# Redesigning a minibinder against a plant phosphotransfer protein

The target is a histidine-containing phosphotransfer protein from Mesangiospermae.

Target sequence: MEYSNLRHRAADMRKSLFDQGYLDEQFYQLEELQDEVSPNFVEEVVTLFFRDSARLISNIEQTLDKCPQDFVKLDAYVHQLKDSSSSIGASRVKNACTLCREYCDEKNLEGCLKLFHKLKREHAVLRQKLGSYFQLLRQVGPMEIATRPSM

Starting binder: NKLKKELKKALVYLADLLAAMMKSGNEEDAKEFKKAFKTFIKSLEDDDDDDIEEIIAYFIPVPLKFVRKNPDNPELRKYAKILIKFLLKILQ

Co-folded model of the target and the binder:
């Protein structure tokens, strides 16, 4: 597969993620920390985010199932998810967390459930899109642009 | 054990460097970071090995927050990255 074509597709995919609001400027700030010494830094941080956010979502599900009126515990988990989402620039997930927290403050269980379902959908879509993006980046990865010899 | 003790020393050293770099620009940020780091270290000391990934995942947003708040501080970015890379290596 042509190297320049892969780079173009990666750039287009990245642009689409920003244009559709899946990522915000904090993701760019995360990218600025990556360098030749730490060439997978962004992917490593995002991978940890998806592992931990899956755990947080499971804890929210258990809270809603077993203790649906424990809004303090529910808000604490959603707050953690909001903070970690913000740290990688996951703006759609962060925004769903913000709205869910507003319903927790109002002690509105129906609102919490609705926004939690939206939060789960946004999280799943982001995980698939970033997974595809990093897979494409790995194909572009360590290959350097070499000057072709004149023969 | 001895490895965990040396790990804590390295983490404290990196956190003190980050706090010092914040202090020249904003003493309240340095204080906030040190408080969050102290809580983080206590969680690592008190906890079972089963929770180490969630403790680290909970803390990583903290240095990233202060990098975001200080965009004109390349040294802060450098040491925040080193701290985060060190934390990620612990999980490997």

All structures here, and all verdicts on whether a mutation strengthens, weakens or maintains binding, are computed rather than measured.

## 1. What does p.Glu54Ser + p.Leu64His do?

On binder helix 3, Glu54 forms a salt bridge with target Arg55, and Leu64 rests against target Leu30 and Ser87. The double mutant is far inferior by the score. It has no reliably predicted placement on the target. Polar histidine may suit the surface around target Leu30 poorly, but either mutation could be responsible.

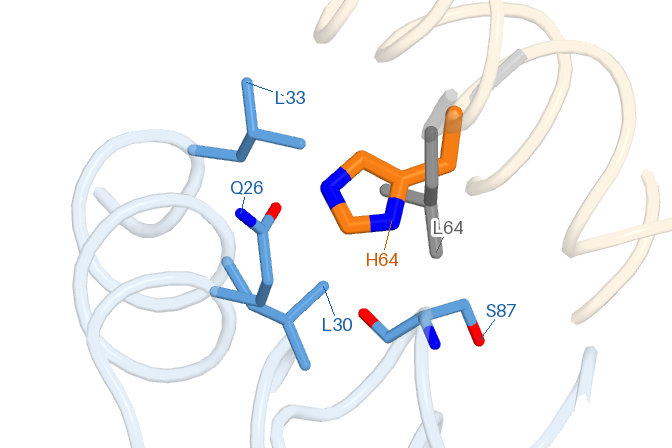
The p.Leu64His site, with the old side chain gray, the new one orange, and target Gln26, Leu30, Leu33 and Ser87 blue. Each close-up shows one of several predicted models, with close polar atoms joined by dashes; only those that persist from model to model count as bonds in the text.

## 2. How does p.Arg77Glu + p.Leu88Ile fare?

On binder helix 4, Arg77 lies against target Leu33, while Leu88 grazes target Glu44, Val45 and Leu48. By the score, this pair is far inferior to the starting binder. Glu77 still meets Leu33 and Ile88 meets Glu44, but binder Leu64 loses target Ser87. The charge reversal could be costly, as could isoleucine's branching near the helix backbone.

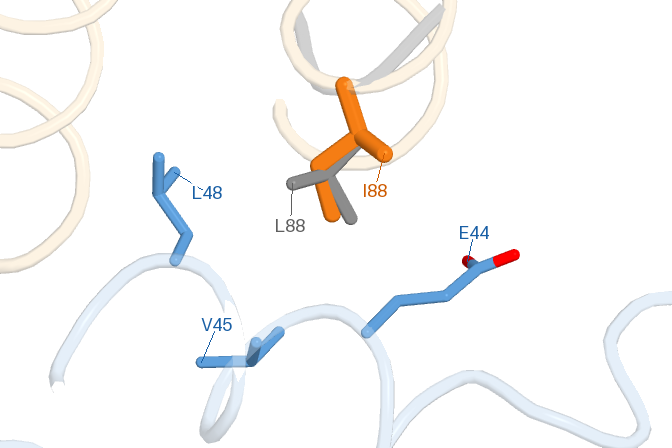
The p.Leu88Ile mutation beside target Glu44, Val45 and Leu48.

## 3. What comes of p.Glu54Gln + p.Arg77His?

These mutations replace two charged binder residues: Glu54, paired with target Arg55, and Arg77, touching target Leu33. The result is superior by the score and becomes the working design.

Both new residues keep those neighbors, though the salt bridge to Arg55 is gone. Binder Leu64 gains a backbone hydrogen bond with target Gln26, and binder Arg68 gains a salt bridge with target Asp24 while nearing the target's positive Lys94. A small shift in seating may explain the benefit, which cannot be credited to either mutation alone.

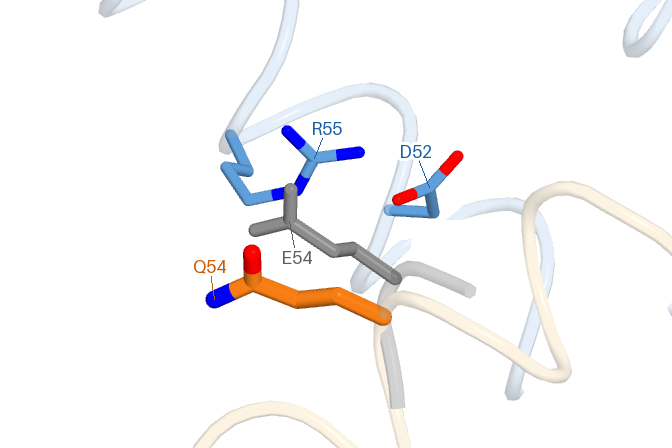
The p.Glu54Gln mutation near target Asp52 and Arg55.

## 4. What happens with p.Glu53Asp + p.Pro61Thr?

In helix 3, binder Glu53 touches target Leu48 and pairs with target Arg51, while binder Pro61 sits against target Ser84 and Ser87. The score rates the variant inferior to the working design. Thr61 retains both serines and binder Val67 picks up target Gln29. Asp53 keeps the salt bridge but loses Leu48, so glutamate's extra carbon may matter, although replacing proline could also contribute.

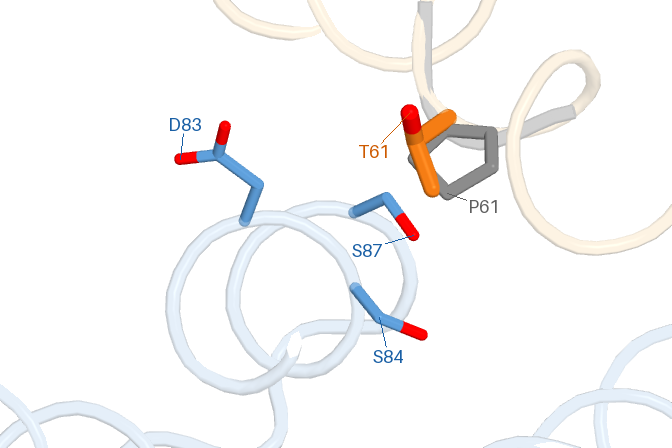
The p.Pro61Thr mutation with target Asp83, Ser84 and Ser87.

## 5. What does p.Pro61Leu change?

This trial alters only the binder proline facing target Ser84 and Ser87. Leucine proves far inferior by the score. It touches both serines, but binder Arg68 loses its salt bridge to target Asp24 and its hydrogen bond to the backbone of target Ser86. Proline's compact ring probably helps position this stretch so that Arg68 can reach its partners.

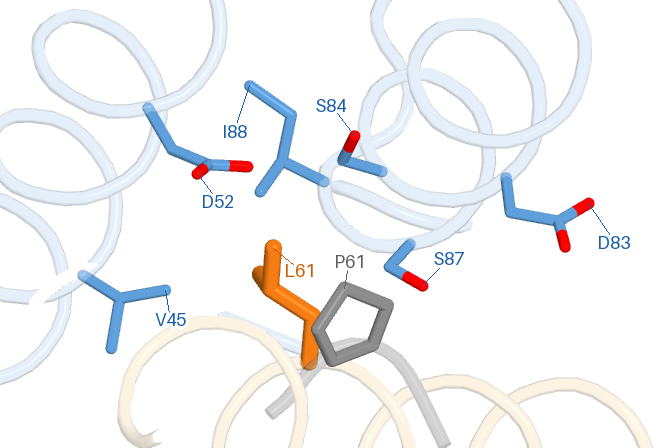
The p.Pro61Leu mutation among target residues including Asp83, Ser84, Ser87 and Ile88.

## 6. How does p.Gln54Thr compare?

Binder Gln54 leans on target Arg55. With threonine there, the design is about equal by the score, and the working design keeps glutamine. Thr54 preserves the contact and adds a hydrogen bond to Arg55. That bond may bring little net benefit because both groups could otherwise bond to water.

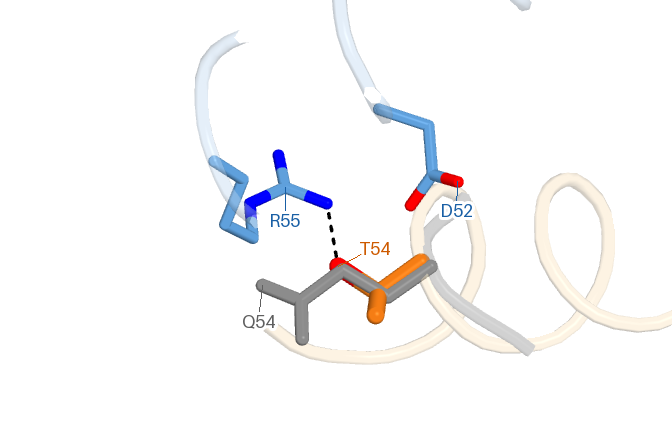
The p.Gln54Thr mutation next to target Asp52 and Arg55.

## 7. Where does p.Leu64Thr + p.Lys81Ile lead?

Binder Leu64 contacts target Leu30 and Ser87 and has a backbone hydrogen bond with target Gln26. On helix 4, binder Lys81 lies along target Leu33 and Phe41 and forms a salt bridge with target Asp35. The variant comes out far inferior by the score, and its bound arrangement is uncertain. Shrinking a hydrophobic side chain and removing a charge pair are both plausible causes.

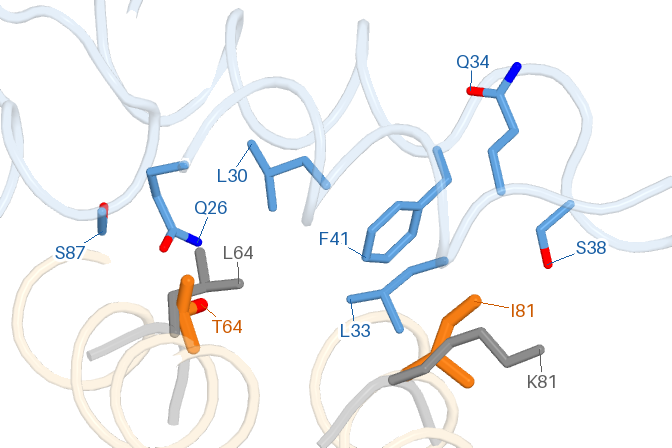
The p.Leu64Thr + p.Lys81Ile sites with target residues including Leu30, Leu33, Phe41 and Ser87.

## 8. What is the effect of p.Ala57Met?

Binder Ala57, on helix 3, sets its methyl group against target Leu48 and Asp52. By the score, methionine is far inferior. No dependable complex emerges, so its contacts are unknown. The helix likely passes too close to the target here to accommodate a long side chain.

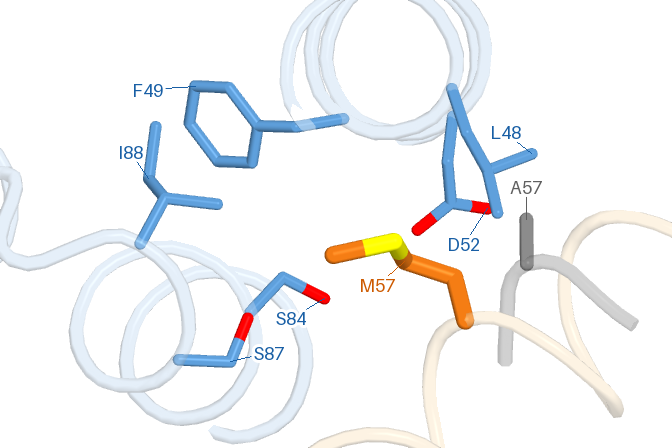
The p.Ala57Met mutation amid target residues including Leu48, Phe49 and Asp52.

## 9. What follows from p.Leu91Val?

Near the end of helix 4, binder Leu91 touches target Leu48. The mutation leaves the design roughly level by the score and is not carried forward. The shorter Val91 makes no lasting contact with the target, which suggests that this peripheral interaction contributes little.

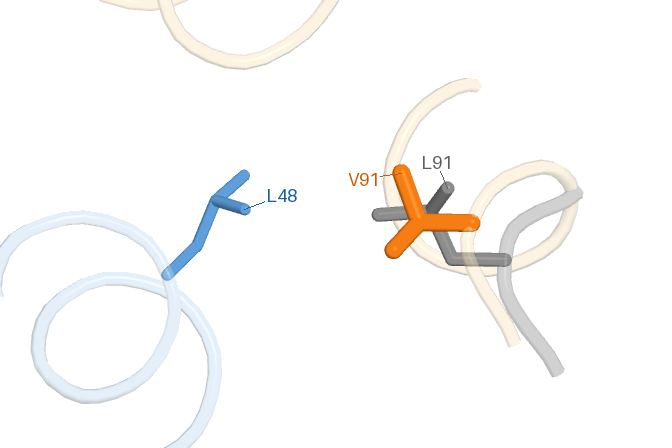
The p.Leu91Val mutation and target Leu48.

## 10. How does p.Leu88Val turn out?

In the working design, binder Leu88 rests on target Phe41. Valine is inferior by the score. It still touches Phe41 and adds target Glu44, so the contacts alone do not explain the result. One possibility is valine's weaker tendency to form a helix.

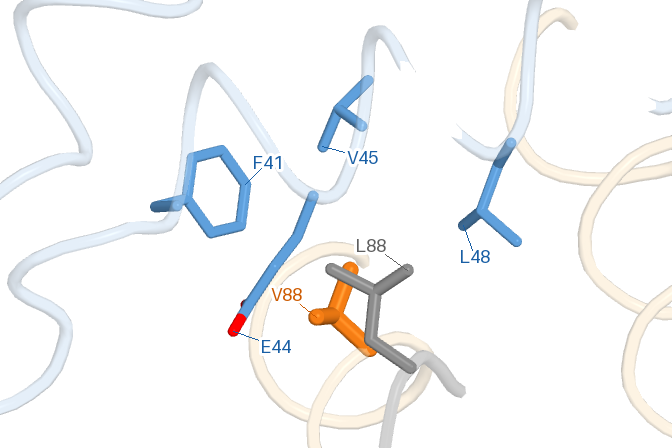
The p.Leu88Val mutation facing target Phe41, Glu44, Val45 and Leu48.

## 11. What about p.Ala57Gln?

Glutamine replaces the binder alanine tucked against target Leu48 and Asp52. The score marks this variant as far inferior. Gln57 touches the same two residues, but binder Glu53 loses its hold on Leu48. With both a polar and a nonpolar replacement faring badly, size looks like the shared problem.

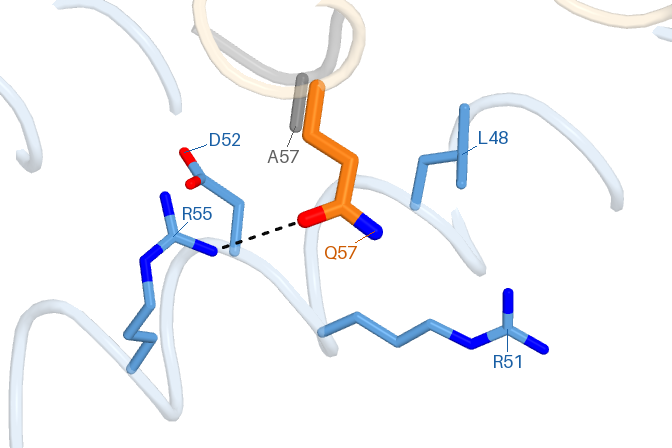
The p.Ala57Gln mutation with target Leu48, Arg51, Asp52 and Arg55.

## 12. How does the design respond to p.Leu88His?

A polar ring takes the place of binder Leu88, which contacts target Phe41. The design that results is far inferior by the score. His88 leaves Phe41 to touch and hydrogen-bond with target Glu44, and binder Lys85 loses a hydrogen bond to target Ser38. The new polar bond apparently cannot make up for leucine's hydrophobic fit.

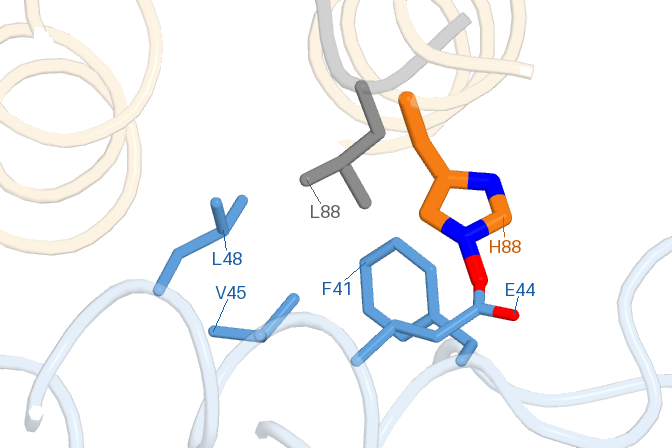
The p.Leu88His mutation alongside target Phe41, Glu44, Val45 and Leu48.

## 13. What does p.Leu64Thr + p.Lys81Gln bring?

Binder Leu64 engages target Gln26, Leu30 and Ser87, and binder Lys81 engages target Leu33, Asp35 and Phe41. Against the working design, this combination is far inferior by the score.

Thr64 keeps only Ser87. Gln81 touches Leu33 and hydrogen-bonds to its backbone and to Asp35, but gives up Phe41 and the salt bridge. Lost hydrophobic contact and charge pairing probably outweigh the new bonds. Trial 7 also includes p.Leu64Thr, but neither trial isolates it.

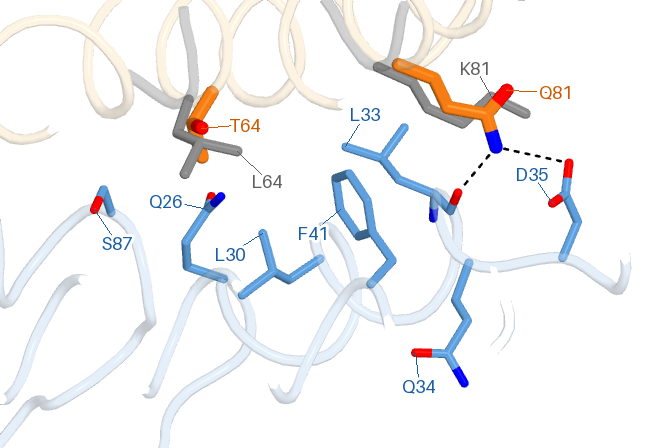
The p.Leu64Thr + p.Lys81Gln sites with target residues including Leu30, Leu33, Asp35 and Phe41.

## 14. What happens with p.Met22Ile?

Binder Met22 sits on helix 1 and has no consistent contact with the target. Isoleucine is superior by the score, and joins Gln54 and His77 in the working design. Ile22 has no persistent target partner either, so contacts do not explain the gain. It may improve the binder's internal packing.

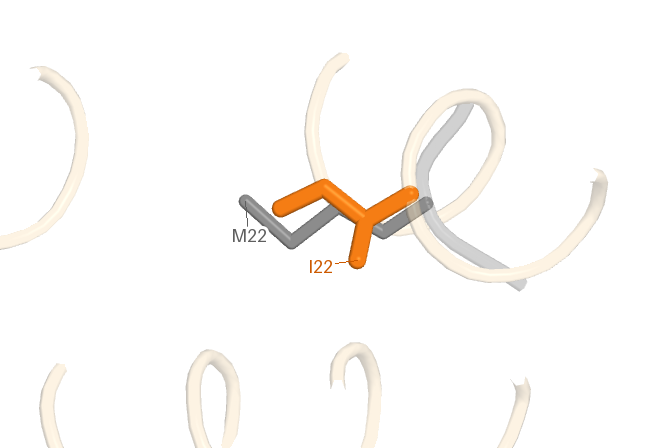
The p.Met22Ile mutation, with no target residue near enough to show.

## 15. How does p.Ile84Gln fare?

Binder Ile84, on helix 4, presses against target Phe41. Judged by the score, glutamine is far inferior. The variant cannot be placed on the target with confidence. A polar amide is probably a poor substitute for a hydrocarbon against this aromatic ring, where it would shed water without finding good hydrogen-bond partners.

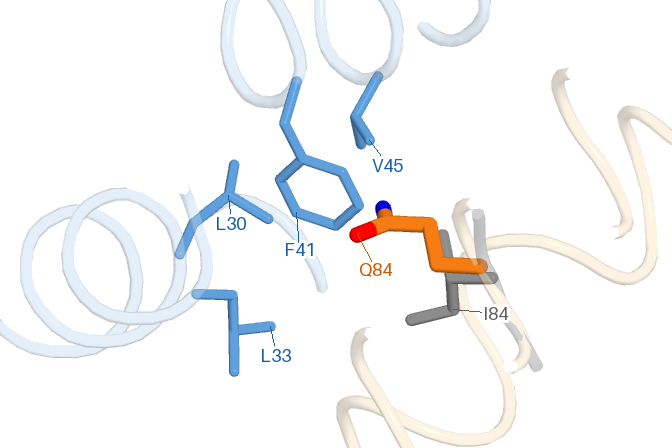
The p.Ile84Gln variant overlaid on the earlier design's pose, with target Leu30, Leu33, Phe41 and Val45.

## 16. What comes of p.Arg68Lys + p.His77Val?

Binder Arg68, on helix 3, pairs with target Asp24, touches target Gln26 and hydrogen-bonds to both the side chain and backbone of target Ser86, close to target Lys94. Binder His77 now only brushes target Gln29 and Leu33. The pair of mutations is inferior by the score.

Lys68 loses Asp24 and the backbone bond while remaining near the like-charged Lys94. Val77 skims Leu33, and binder Glu53 adds packing against target Arg51. Lysine probably cannot span as many partners as arginine's broad guanidinium group, though Val77 may share the cost.

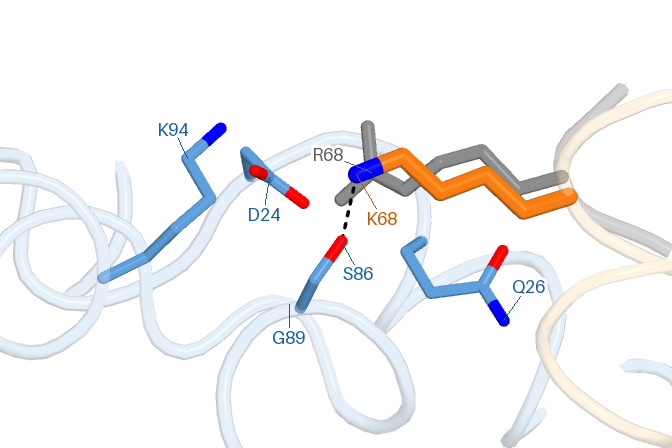
The p.Arg68Lys mutation among target Asp24, Gln26, Ser86, Gly89 and Lys94.

## 17. What does p.Glu53Leu + p.Leu91Ala do?

Binder Glu53 and Leu91 both touch target Leu48, and Glu53 forms a salt bridge with target Arg51. This variant is far inferior by the score.

Leu53 contacts both target residues but cannot form the bridge, and Ala91 scarcely reaches Arg51. Binder Gln54, His77 and Leu88 gain interactions with target Arg55, Leu33 and Val45, respectively. However, binder Leu64 loses its bond to target Gln26, and binder Arg68 loses target Asp24 and the Ser86 backbone. The binder may be settling differently, at the expense of that polar network.

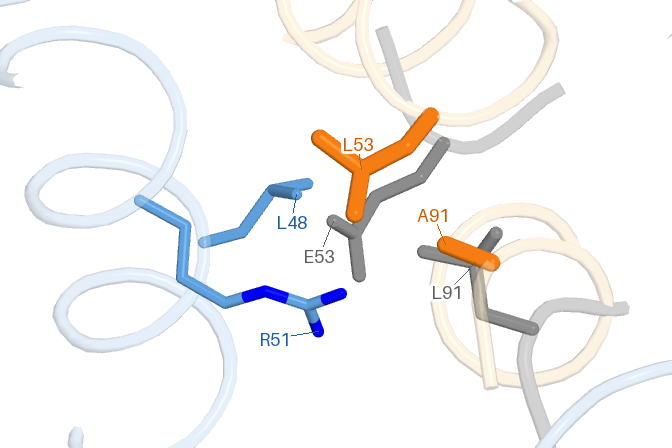
The p.Glu53Leu + p.Leu91Ala sites beside target Leu48 and Arg51.

## What this target wants from a binder

The best design overall carries p.Met22Ile + p.Glu54Gln + p.Arg77His. It is superior to the start by the score, and its interface is predicted with confidence.

Final binder: NKLKKELKKALVYLADLLAAMIKSGNEEDAKEFKKAFKTFIKSLEDDDDDDIEQIIAYFIPVPLKFVRKNPDNPELHKYAKILIKFLLKILQ

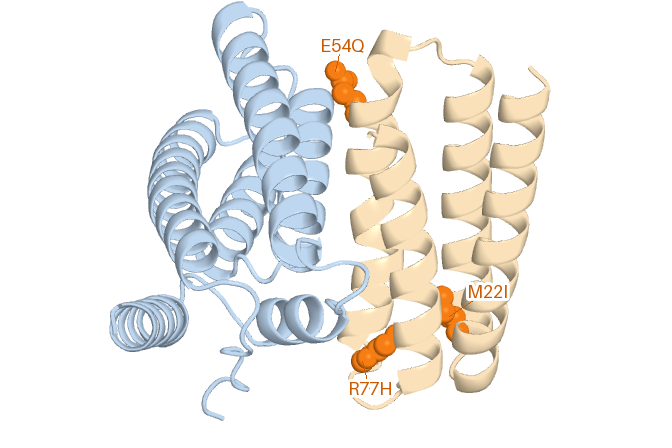
The final complex, with the target pale blue, the binder pale orange and side chains that differ from the start as orange spheres.

Along binder helix 3, the predictions favor compact residues: alanine at 57 against target Leu48 and Asp52, and proline at 61 against target Ser84 and Ser87. They also favor glutamate at 53 for target Leu48 and Arg51, leucine at 64 for target Leu30, and arginine at 68 for target Asp24 and Ser86, though those preferences rest on paired mutations. Binder Tyr58 touches target Gln80 but is untested.

Along helix 4, they favor hydrophobic cover for target Phe41, supplied by binder Ile84 and Leu88. Paired mutations also point to keeping binder Lys81, which offers a nonpolar stem to target Leu33 and a positive tip to target Asp35. There is more freedom at binder position 54, which accepts glutamine or threonine, and at 91, which accepts leucine or valine. Away from the interface, isoleucine is preferred to methionine at 22.

To preserve predicted binding, avoid larger side chains at binder positions 57 and 61, polar ones at 84 and 88, and branching near the backbone at 88. Be wary, too, of changes that pull binder Arg68 from its partners, even when they add contacts elsewhere.